User: My target is a bacterial flavodoxin domain-containing protein: MTTIHILFGTESGNAEMAADDIAEALQGQGFDTDITELSEADTSSLAEMELAVFVTSTYGEGSLPETAEPFHHTLITELPDLSNLHYAAFGLGDSGYETFNNGIETLRAALDRLGAQQIGETAKHDAASGESVTDVASTWAQTLMSLIPA

The starting design is a 77-residue minibinder: MSKAERKELYRIRDAATQLFYAYRREGKEEITVDEVLEKLPNYNRRFILEELRKVAPKGDGIYTLEEFREAFQGREQ

Predicted complex (target, then binder):
Amino acid sequence: MTTIHILFGTESGNAEMAADDIAEALQGQGFDTDITELSEADTSSLAEMELAVFVTSTYGEGSLPETAEPFHHTLITELPDLSNLHYAAFGLGDSGYETFNNGIETLRAALDRLGAQQIGETAKHDAASGESVTDVASTWAQTLMSLIPA
Amino acid sequence: MSKAERKELYRIRDAATQLFYAYRREGKEEITVDEVLEKLPNYNRRFILEELRKVAPKGDGIYTLEEFREAFQGREQ
């Protein structure tokens, strides 16, 4: 059984909470998962992954959080071949900003350039919506299960 | 901090963001410590108070909504 690698970037914990919720939903369906903070992730290990879920917030005026920025920088300077990788993406942001969910979109752009293939649509939690992170993440994870190759 | 304590803290931060937007939609510009505790009654009060202490209050237990949001979320969207 392929392990689903959940990788997150956060400053205040919102993306970690979402990553936990996604992991719990996937584990409840019988998938093996692990969770890694992007600041501790190794990009060479990423090239060997088959299936990952990226979860990141948006910081300040639209940047990646500090826990994710170095990972992205390494991707765009070392240019690993990610053609084996399929991934799903869950972003967190605030629609009150013009830069809504730019964090996940910045990461996606680098992943796509390096050959990774997205499954499904990018999920985007909106701080202004009144919806809890847990509700949105858990519901989305259920839709993800039907897209995971057997 | 234990994994369980981190999860509770993150839920508090998410609930605080929802409360921020609820007050903003009502046209309010401020929130008191007593109001925060009243509106988030099912969460650990020590964690709530520790977050609020990160931002200097006006000295009367009143926070602007921006101070309130900053206490729980910093600059994260």

How does it sit?

Reply: On the binder's first helix, Tyr10 lies against target Gly13, Glu16 and Met17, Asp14 meets target Val133, and Tyr21 hydrogen-bonds to target Asp94. The binder's tail reaches into the loops around target Ser12 and Thr58. All structures and outcomes here are computed, not measured in an assay.

User: Say what R11Q, Q18R and F68L do to the interaction.

Reply: Binder Arg11 grazes target Met17, Gln18 rests on target Gly130, and Phe68 has no steady contact. The mutations tighten the predicted interaction, making this variant the baseline. Arg18 also reaches target Ser132, and binder Lys7 gains a salt bridge to target Asp21. Arginine's reach may help, though its effect is not isolated.

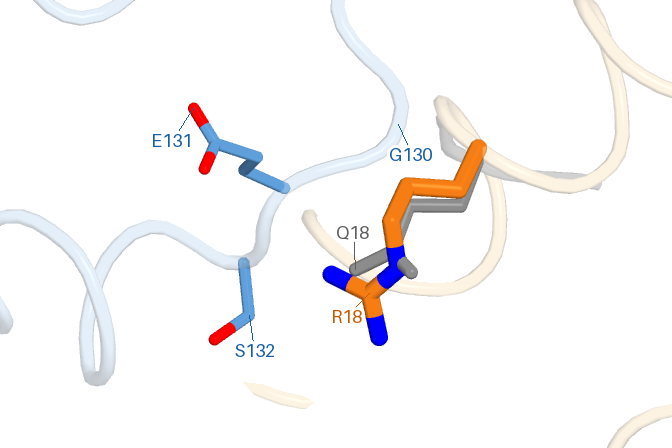
Q18R, with the old side chain gray, the new orange, and target Gly130, Glu131 and Ser132 blue. Here and below, any dashes link polar atoms that lie close in one sampled model; only those that persist from model to model count as bonds in the text.

User: Does R6I, R69Y and R75E gain or lose affinity against that baseline?

Reply: Binder Arg6 brushes target Glu16, Arg69 pairs with target Asp94, and Arg75 lies on target Tyr59 and Gly60. Predicted affinity falls sharply. Tyr69 offers a hydrogen bond in place of the salt bridge, while Glu75 keeps a backbone bond to target Gly60. Removing positive charges probably suits this acidic target poorly.

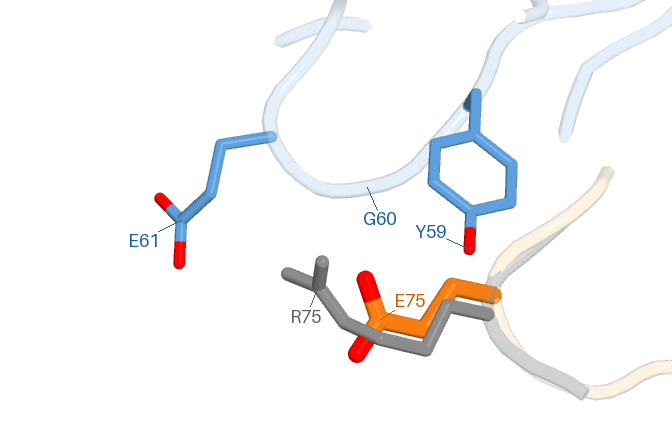
R75E beside target Tyr59, Gly60 and Glu61.

User: Tag E76S with Q77E as better, worse or a tie.

Reply: Binder Glu76 hydrogen-bonds to target Glu11, Ser12 and Ser57, and Gln77 to target Thr58, Gly60 and Thr99. Far worse, by prediction. Both replacements only skim the target, and binder Arg75 loses its backbone bond, suggesting a loosened tail.

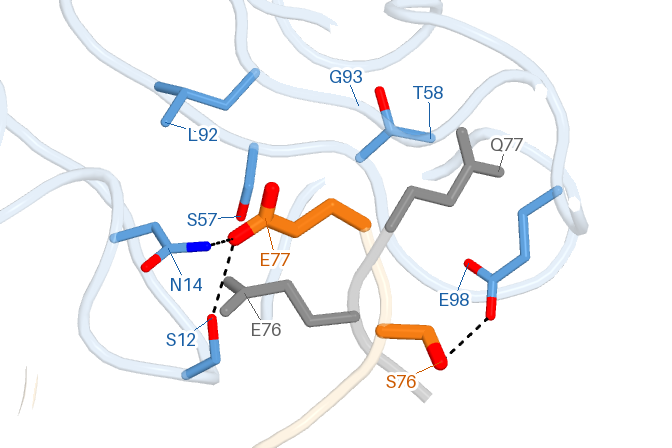
Q77E and E76S near target Ser12, Ser57 and Thr58.

User: Should I expect R25M with Q77A to boost binding?

Reply: Binder Arg25 grazes target Ala128, while Gln77 nestles against target Thr58, Gly93 and Tyr97. No, expect a steep decline. No reliable binding arrangement emerges. Alanine lacks glutamine's reach and polar tip, which may matter, though R25M could contribute.

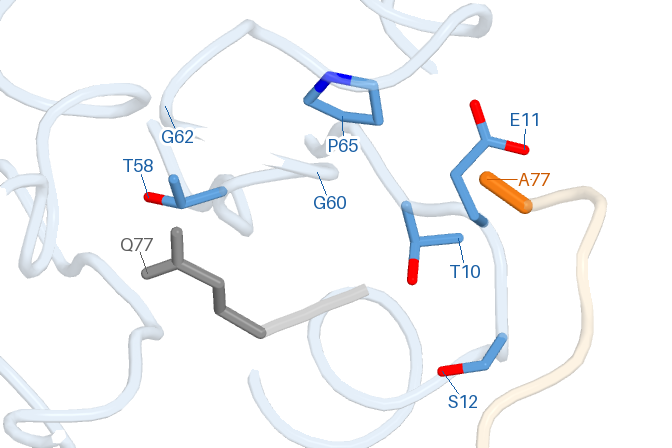
Q77A overlaid on the earlier pose, near target Thr58 and Gly60.

User: How does Q11I with E76S stack up against the baseline?

Reply: Binder Gln11 brushes target Met17, and Glu76 bonds to target Glu11, Ser12 and Ser57. Predicted binding is roughly level, so the baseline stays. Ile11 remains marginal, and Ser76 bonds to target Ser12. Glutamate seems dispensable here, which points to Q77E in the earlier decline.

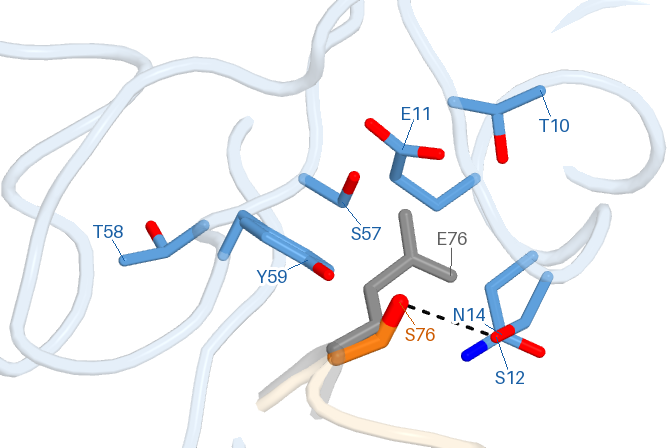
E76S near target Glu11, Ser12 and Ser57.

User: What do D14N and R75P do to the interaction?

Reply: Binder Asp14 touches target Met17 and bonds to the backbone of target Val133; Arg75 bonds to target Gly60. The modelled interaction loosens greatly, leaving placement uncertain. Proline may distort the tail's backbone, or asparagine may be a poorer hydrogen-bond acceptor.

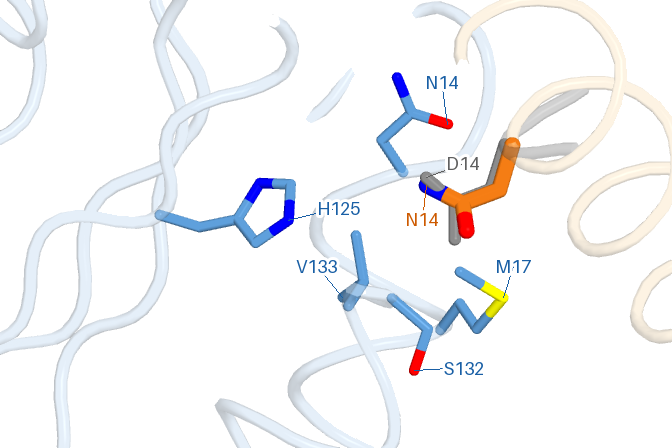
D14N beside target Met17 and Val133.

User: Is affinity gained or lost with R6M, Q11A and E76Q?

Reply: Binder Arg6 and Gln11 skim target Glu16 and Met17, while Glu76 holds the loop at target Ser12. Much predicted affinity is lost. Gln76 bonds to target Asn14 and Tyr59 instead, and binder Lys7 loses its salt bridge. The rearranged tail contacts or the lost charge at position 6 could be responsible.

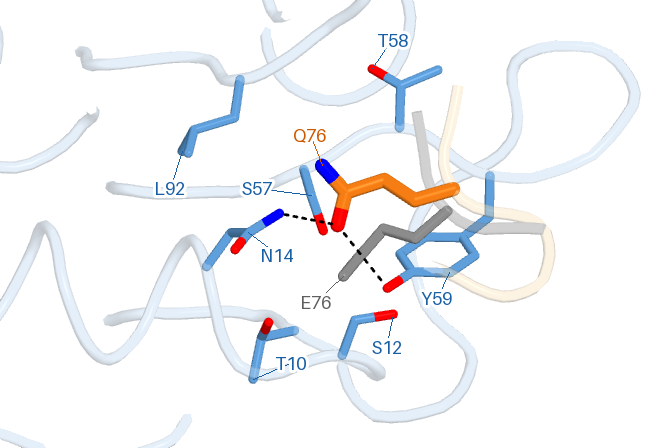
E76Q among target Asn14, Ser57 and Tyr59.

User: Better, worse or a tie for Y21W with R75F?

Reply: Binder Tyr21 contacts target Asp94, Ala127 and Ala128, and Arg75 leans on target Tyr59 and Gly60. A predicted tie, so neither is kept. Trp21 still hydrogen-bonds to target Asp94, and Phe75 retains the backbone bond and its contact with target Tyr59, plausibly preserving what matters.

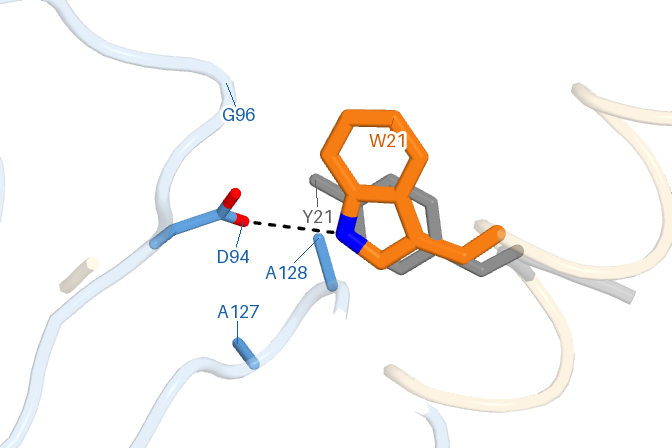
Y21W beside target Asp94, Gly96 and Ala128.

User: Is a boost likely from K3Q with Y10E?

Reply: Binder Lys3 grazes target Asp20; Tyr10 covers target Gly13 and Met17 and bonds to target Glu16. No, a large decline is expected, with no dependable pose. Replacing an aromatic ring with an acid beside target Glu16 probably costs packing and adds repulsion.

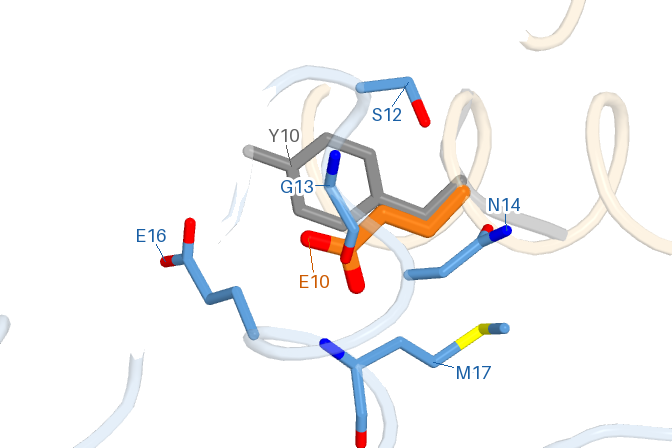
Y10E overlaid on the earlier pose, near target Gly13, Glu16 and Met17.

User: Where does D14Y with R18L stand against the baseline?

Reply: Binder Asp14 holds target Met17 and Val133, and Arg18 lies along target Gly130 and Ser132. Far behind in predicted binding. The complex is unsettled; tyrosine may crowd the aspartate's site, and leucine may suit the polar loop poorly.

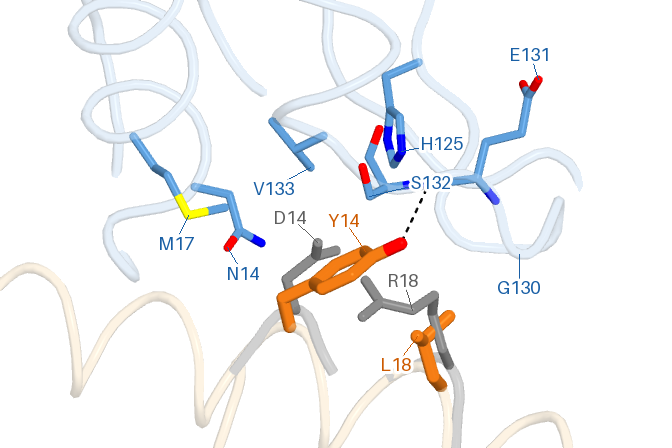
D14Y and R18L near target Met17, Ser132 and Val133.

User: Say what R6K with R18G does to the interaction.

Reply: Binder Arg6 scarcely meets target Glu16, while Arg18 contacts target Gly130 and Ser132. The predicted interaction loosens markedly, with no clear placement. Since lysine preserves charge, glycine is the likelier cause, removing a side chain and perhaps destabilizing the helix.

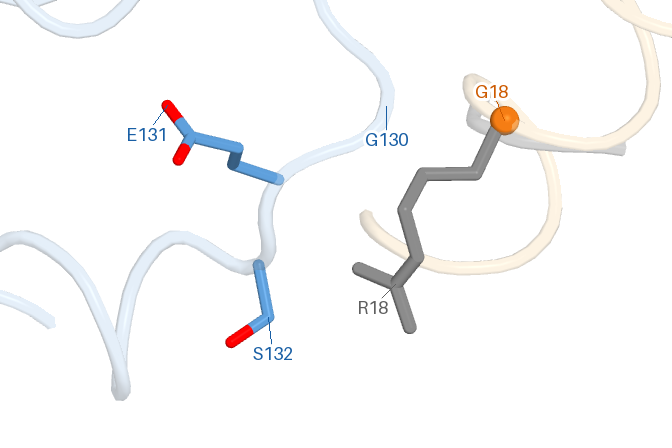
R18G beside target Gly130, Glu131 and Ser132.

User: Does K28F with D60K gain or lose affinity?

Reply: Binder Lys28 and Asp60 sit in loops without steady target contact. The variant gains predicted affinity and becomes the baseline. Neither replacement engages the target. Elsewhere, binder Arg18 reaches target Glu131 and Gln73 bonds to target Asp94, while Gln77 loses its bond to target Thr99. The contacts do not clearly explain the gain.

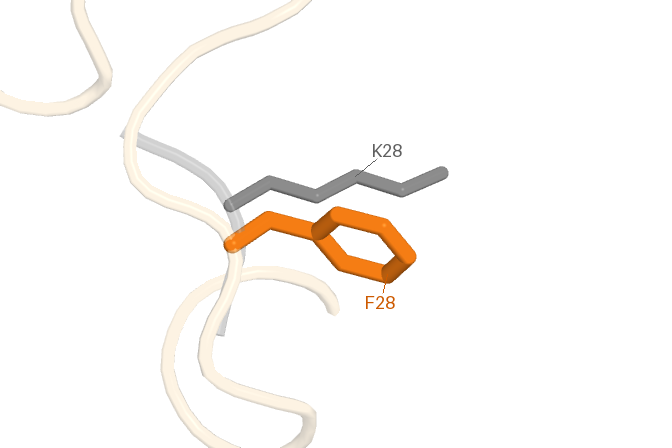
K28F, with no target residue close enough to draw.

User: How would you tag T17S, R18D and A22K: better, worse or a tie?

Reply: Binder Thr17 brushes target Ala127, Arg18 spans target Gly130 to Ser132, and Ala22 makes no lasting contact. Much worse, as computed. No trustworthy pose forms, possibly because target Glu131 repels Asp18.

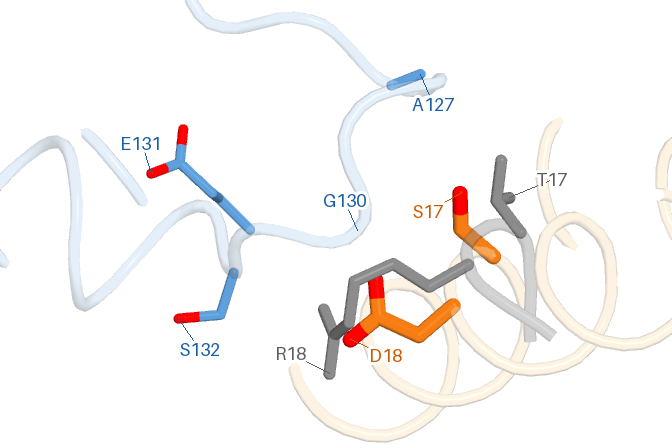
R18D and T17S near target Ala127 and Glu131.

User: Should I expect stronger binding from R18E, R69K and R75H?

Reply: Binder Arg18 touches target Glu131, while Arg69 and Arg75 form salt bridges with target Asp94 and Glu61. No, expect a severe drop. The new contacts are uncertain, but less positive charge facing these acids is a plausible cause.

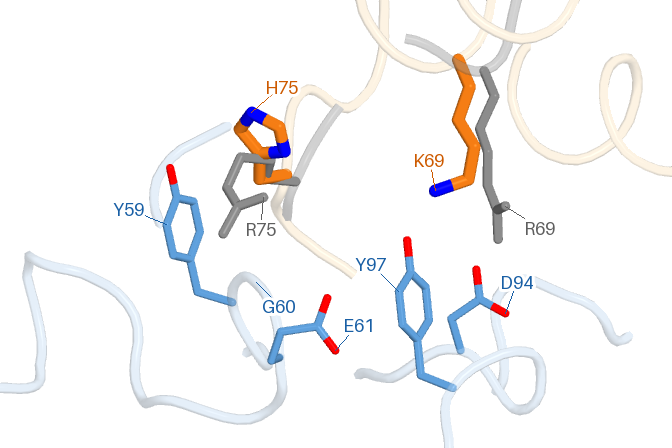
R75H and R69K near target Tyr59, Glu61 and Asp94.

User: How does R18Y with Q73E compare with the baseline?

Reply: Binder Arg18 lies along target Gly130 to Ser132, and Gln73 hydrogen-bonds to target Asp94. Far behind it, by prediction. Tyr18 shifts toward target Ser129, and binder Tyr10 loses target Glu16. Glu73 puts a negative charge against target Asp94, probably causing repulsion.

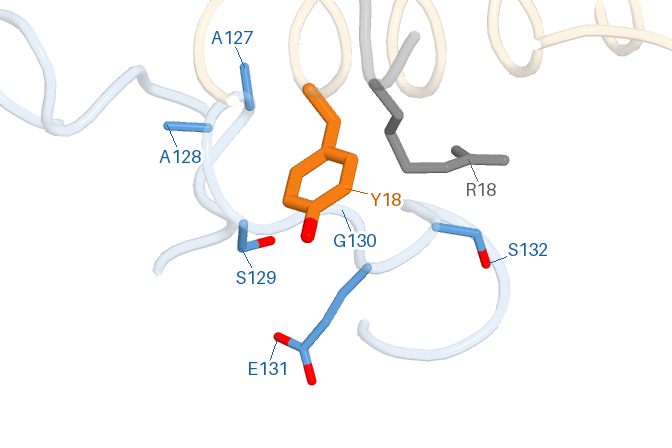
R18Y beside target Ser129, Gly130 and Glu131.

User: What happens to the interaction with P41R and E76T?

Reply: Binder Pro41 has no steady contact, while Glu76 bonds to target Thr10 through Gly13 and Ser57. The predicted interaction tightens, and both mutations join the baseline. Arg41 stays off the interface, binder Thr76 and Gln73 bond to target Ser12, and Thr17 settles on target Ala127. A small hydroxyl side chain may suffice there while the added net positive charge helps, but neither mutation is isolated.

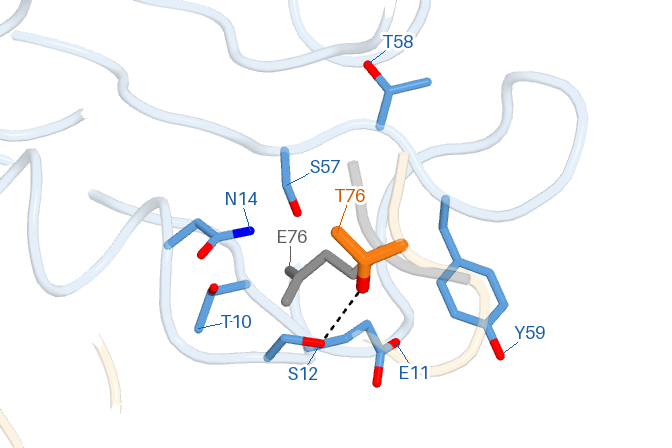
E76T near target Thr10, Ser12 and Ser57.

User: Do K3I, R18Q and T76G raise or lower affinity?

Reply: Binder Lys3 has no stable partner, Arg18 meets target Gly130 and Ser132, and Thr76 bonds to target Ser12. Computed affinity drops heavily, and placement is unreliable. Losing arginine's reach, threonine's hydroxyl or both may explain it.

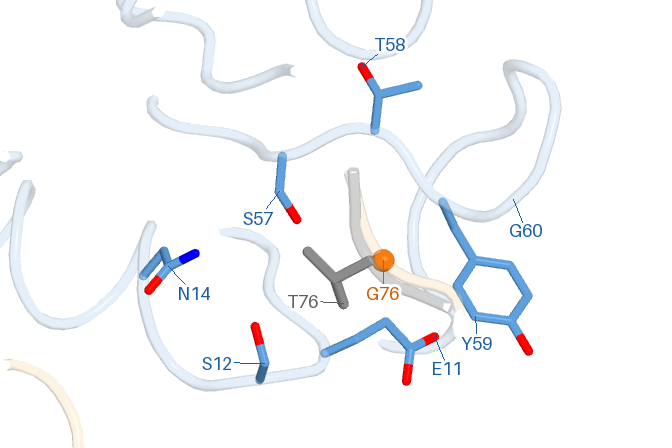
T76G near target Ser12, Asn14 and Ser57.

User: Is S2T with R75F better, worse or a tie?

Reply: Binder Ser2 makes no steady contact, and Arg75 rests on target Tyr59 and Gly60. Worse, in the prediction. Phe75 keeps the backbone bond, but binder Gln73 and Thr76 each lose a bond to target Ser12. R75F was part of a tie earlier, so its effect may depend on context, or S2T may contribute.

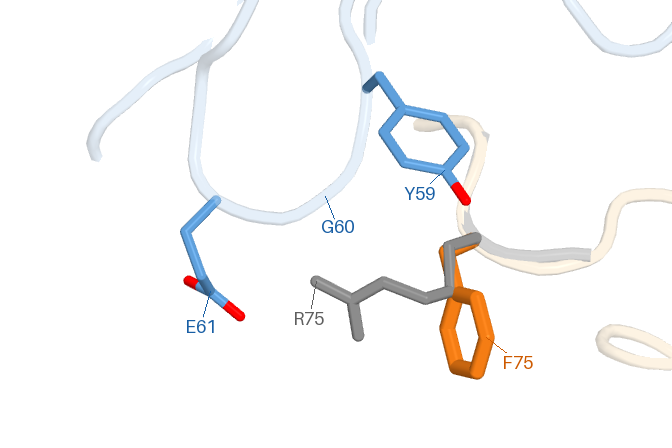
R75F beside target Tyr59, Gly60 and Glu61.

User: Should Q11F with Y21F boost binding?

Reply: Binder Gln11 grazes target Met17, and Tyr21 hydrogen-bonds to target Asp94. No, expect a large decline, without a well-defined complex. Phenylalanine cannot donate the bond that tyrosine and tryptophan both make, a likely cost, although Q11F could also interfere.

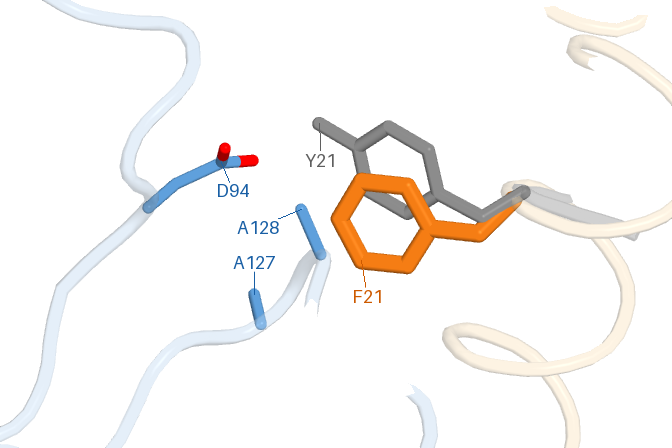
Y21F overlaid on the earlier pose, near target Asp94, Ala127 and Ala128.

User: Which design comes out best overall?

Reply: The one carrying R11Q, Q18R, K28F, P41R, D60K, F68L and E76T. Its interface is confidently modelled, and its predicted binding is far better than the start's: MSKAERKELYQIRDAATRLFYAYRREGFEEITVDEVLEKLRNYNRRFILEELRKVAPKGKGIYTLEELREAFQGRTQ

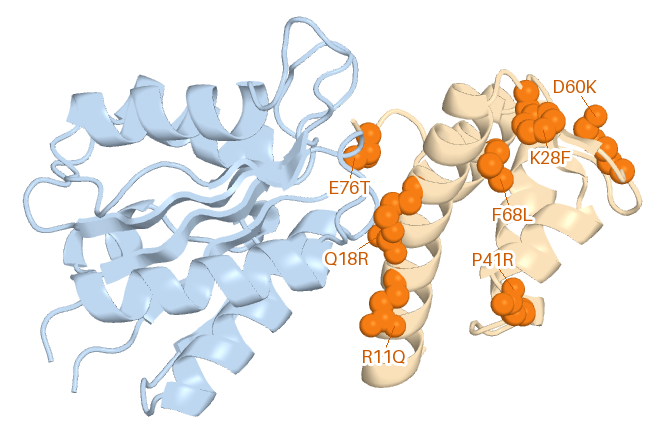
The final complex, with the target pale blue, the binder pale orange and changed side chains as orange spheres.

User: What does this target want from a binder?

Reply: Mutations come in groups, so individual preferences are inferences. On the binder's first helix, the predictions favor Tyr10 against target Glu16 and Met17, Asp14 at the backbone of target Val133, and the long, positive Arg18 along target Gly130 to Ser132. Position 21 appears to need an aromatic hydrogen-bond donor for target Asp94, which also pairs with binder Arg69.

Toward the tail, they favor neutral Gln73, Arg75 with its backbone bond to target Gly60, and Gln77 tucked against target Thr58 and Tyr97. Position 76 accepts a small hydroxyl side chain facing target Ser12.

Every predicted gain either adds net positive charge or moves it toward the interface. The predictions argue against acids at binder positions 10, 18, 73 and 77, proline or glycine in the tail, and replacing Arg18 or even the lightly engaged Arg6.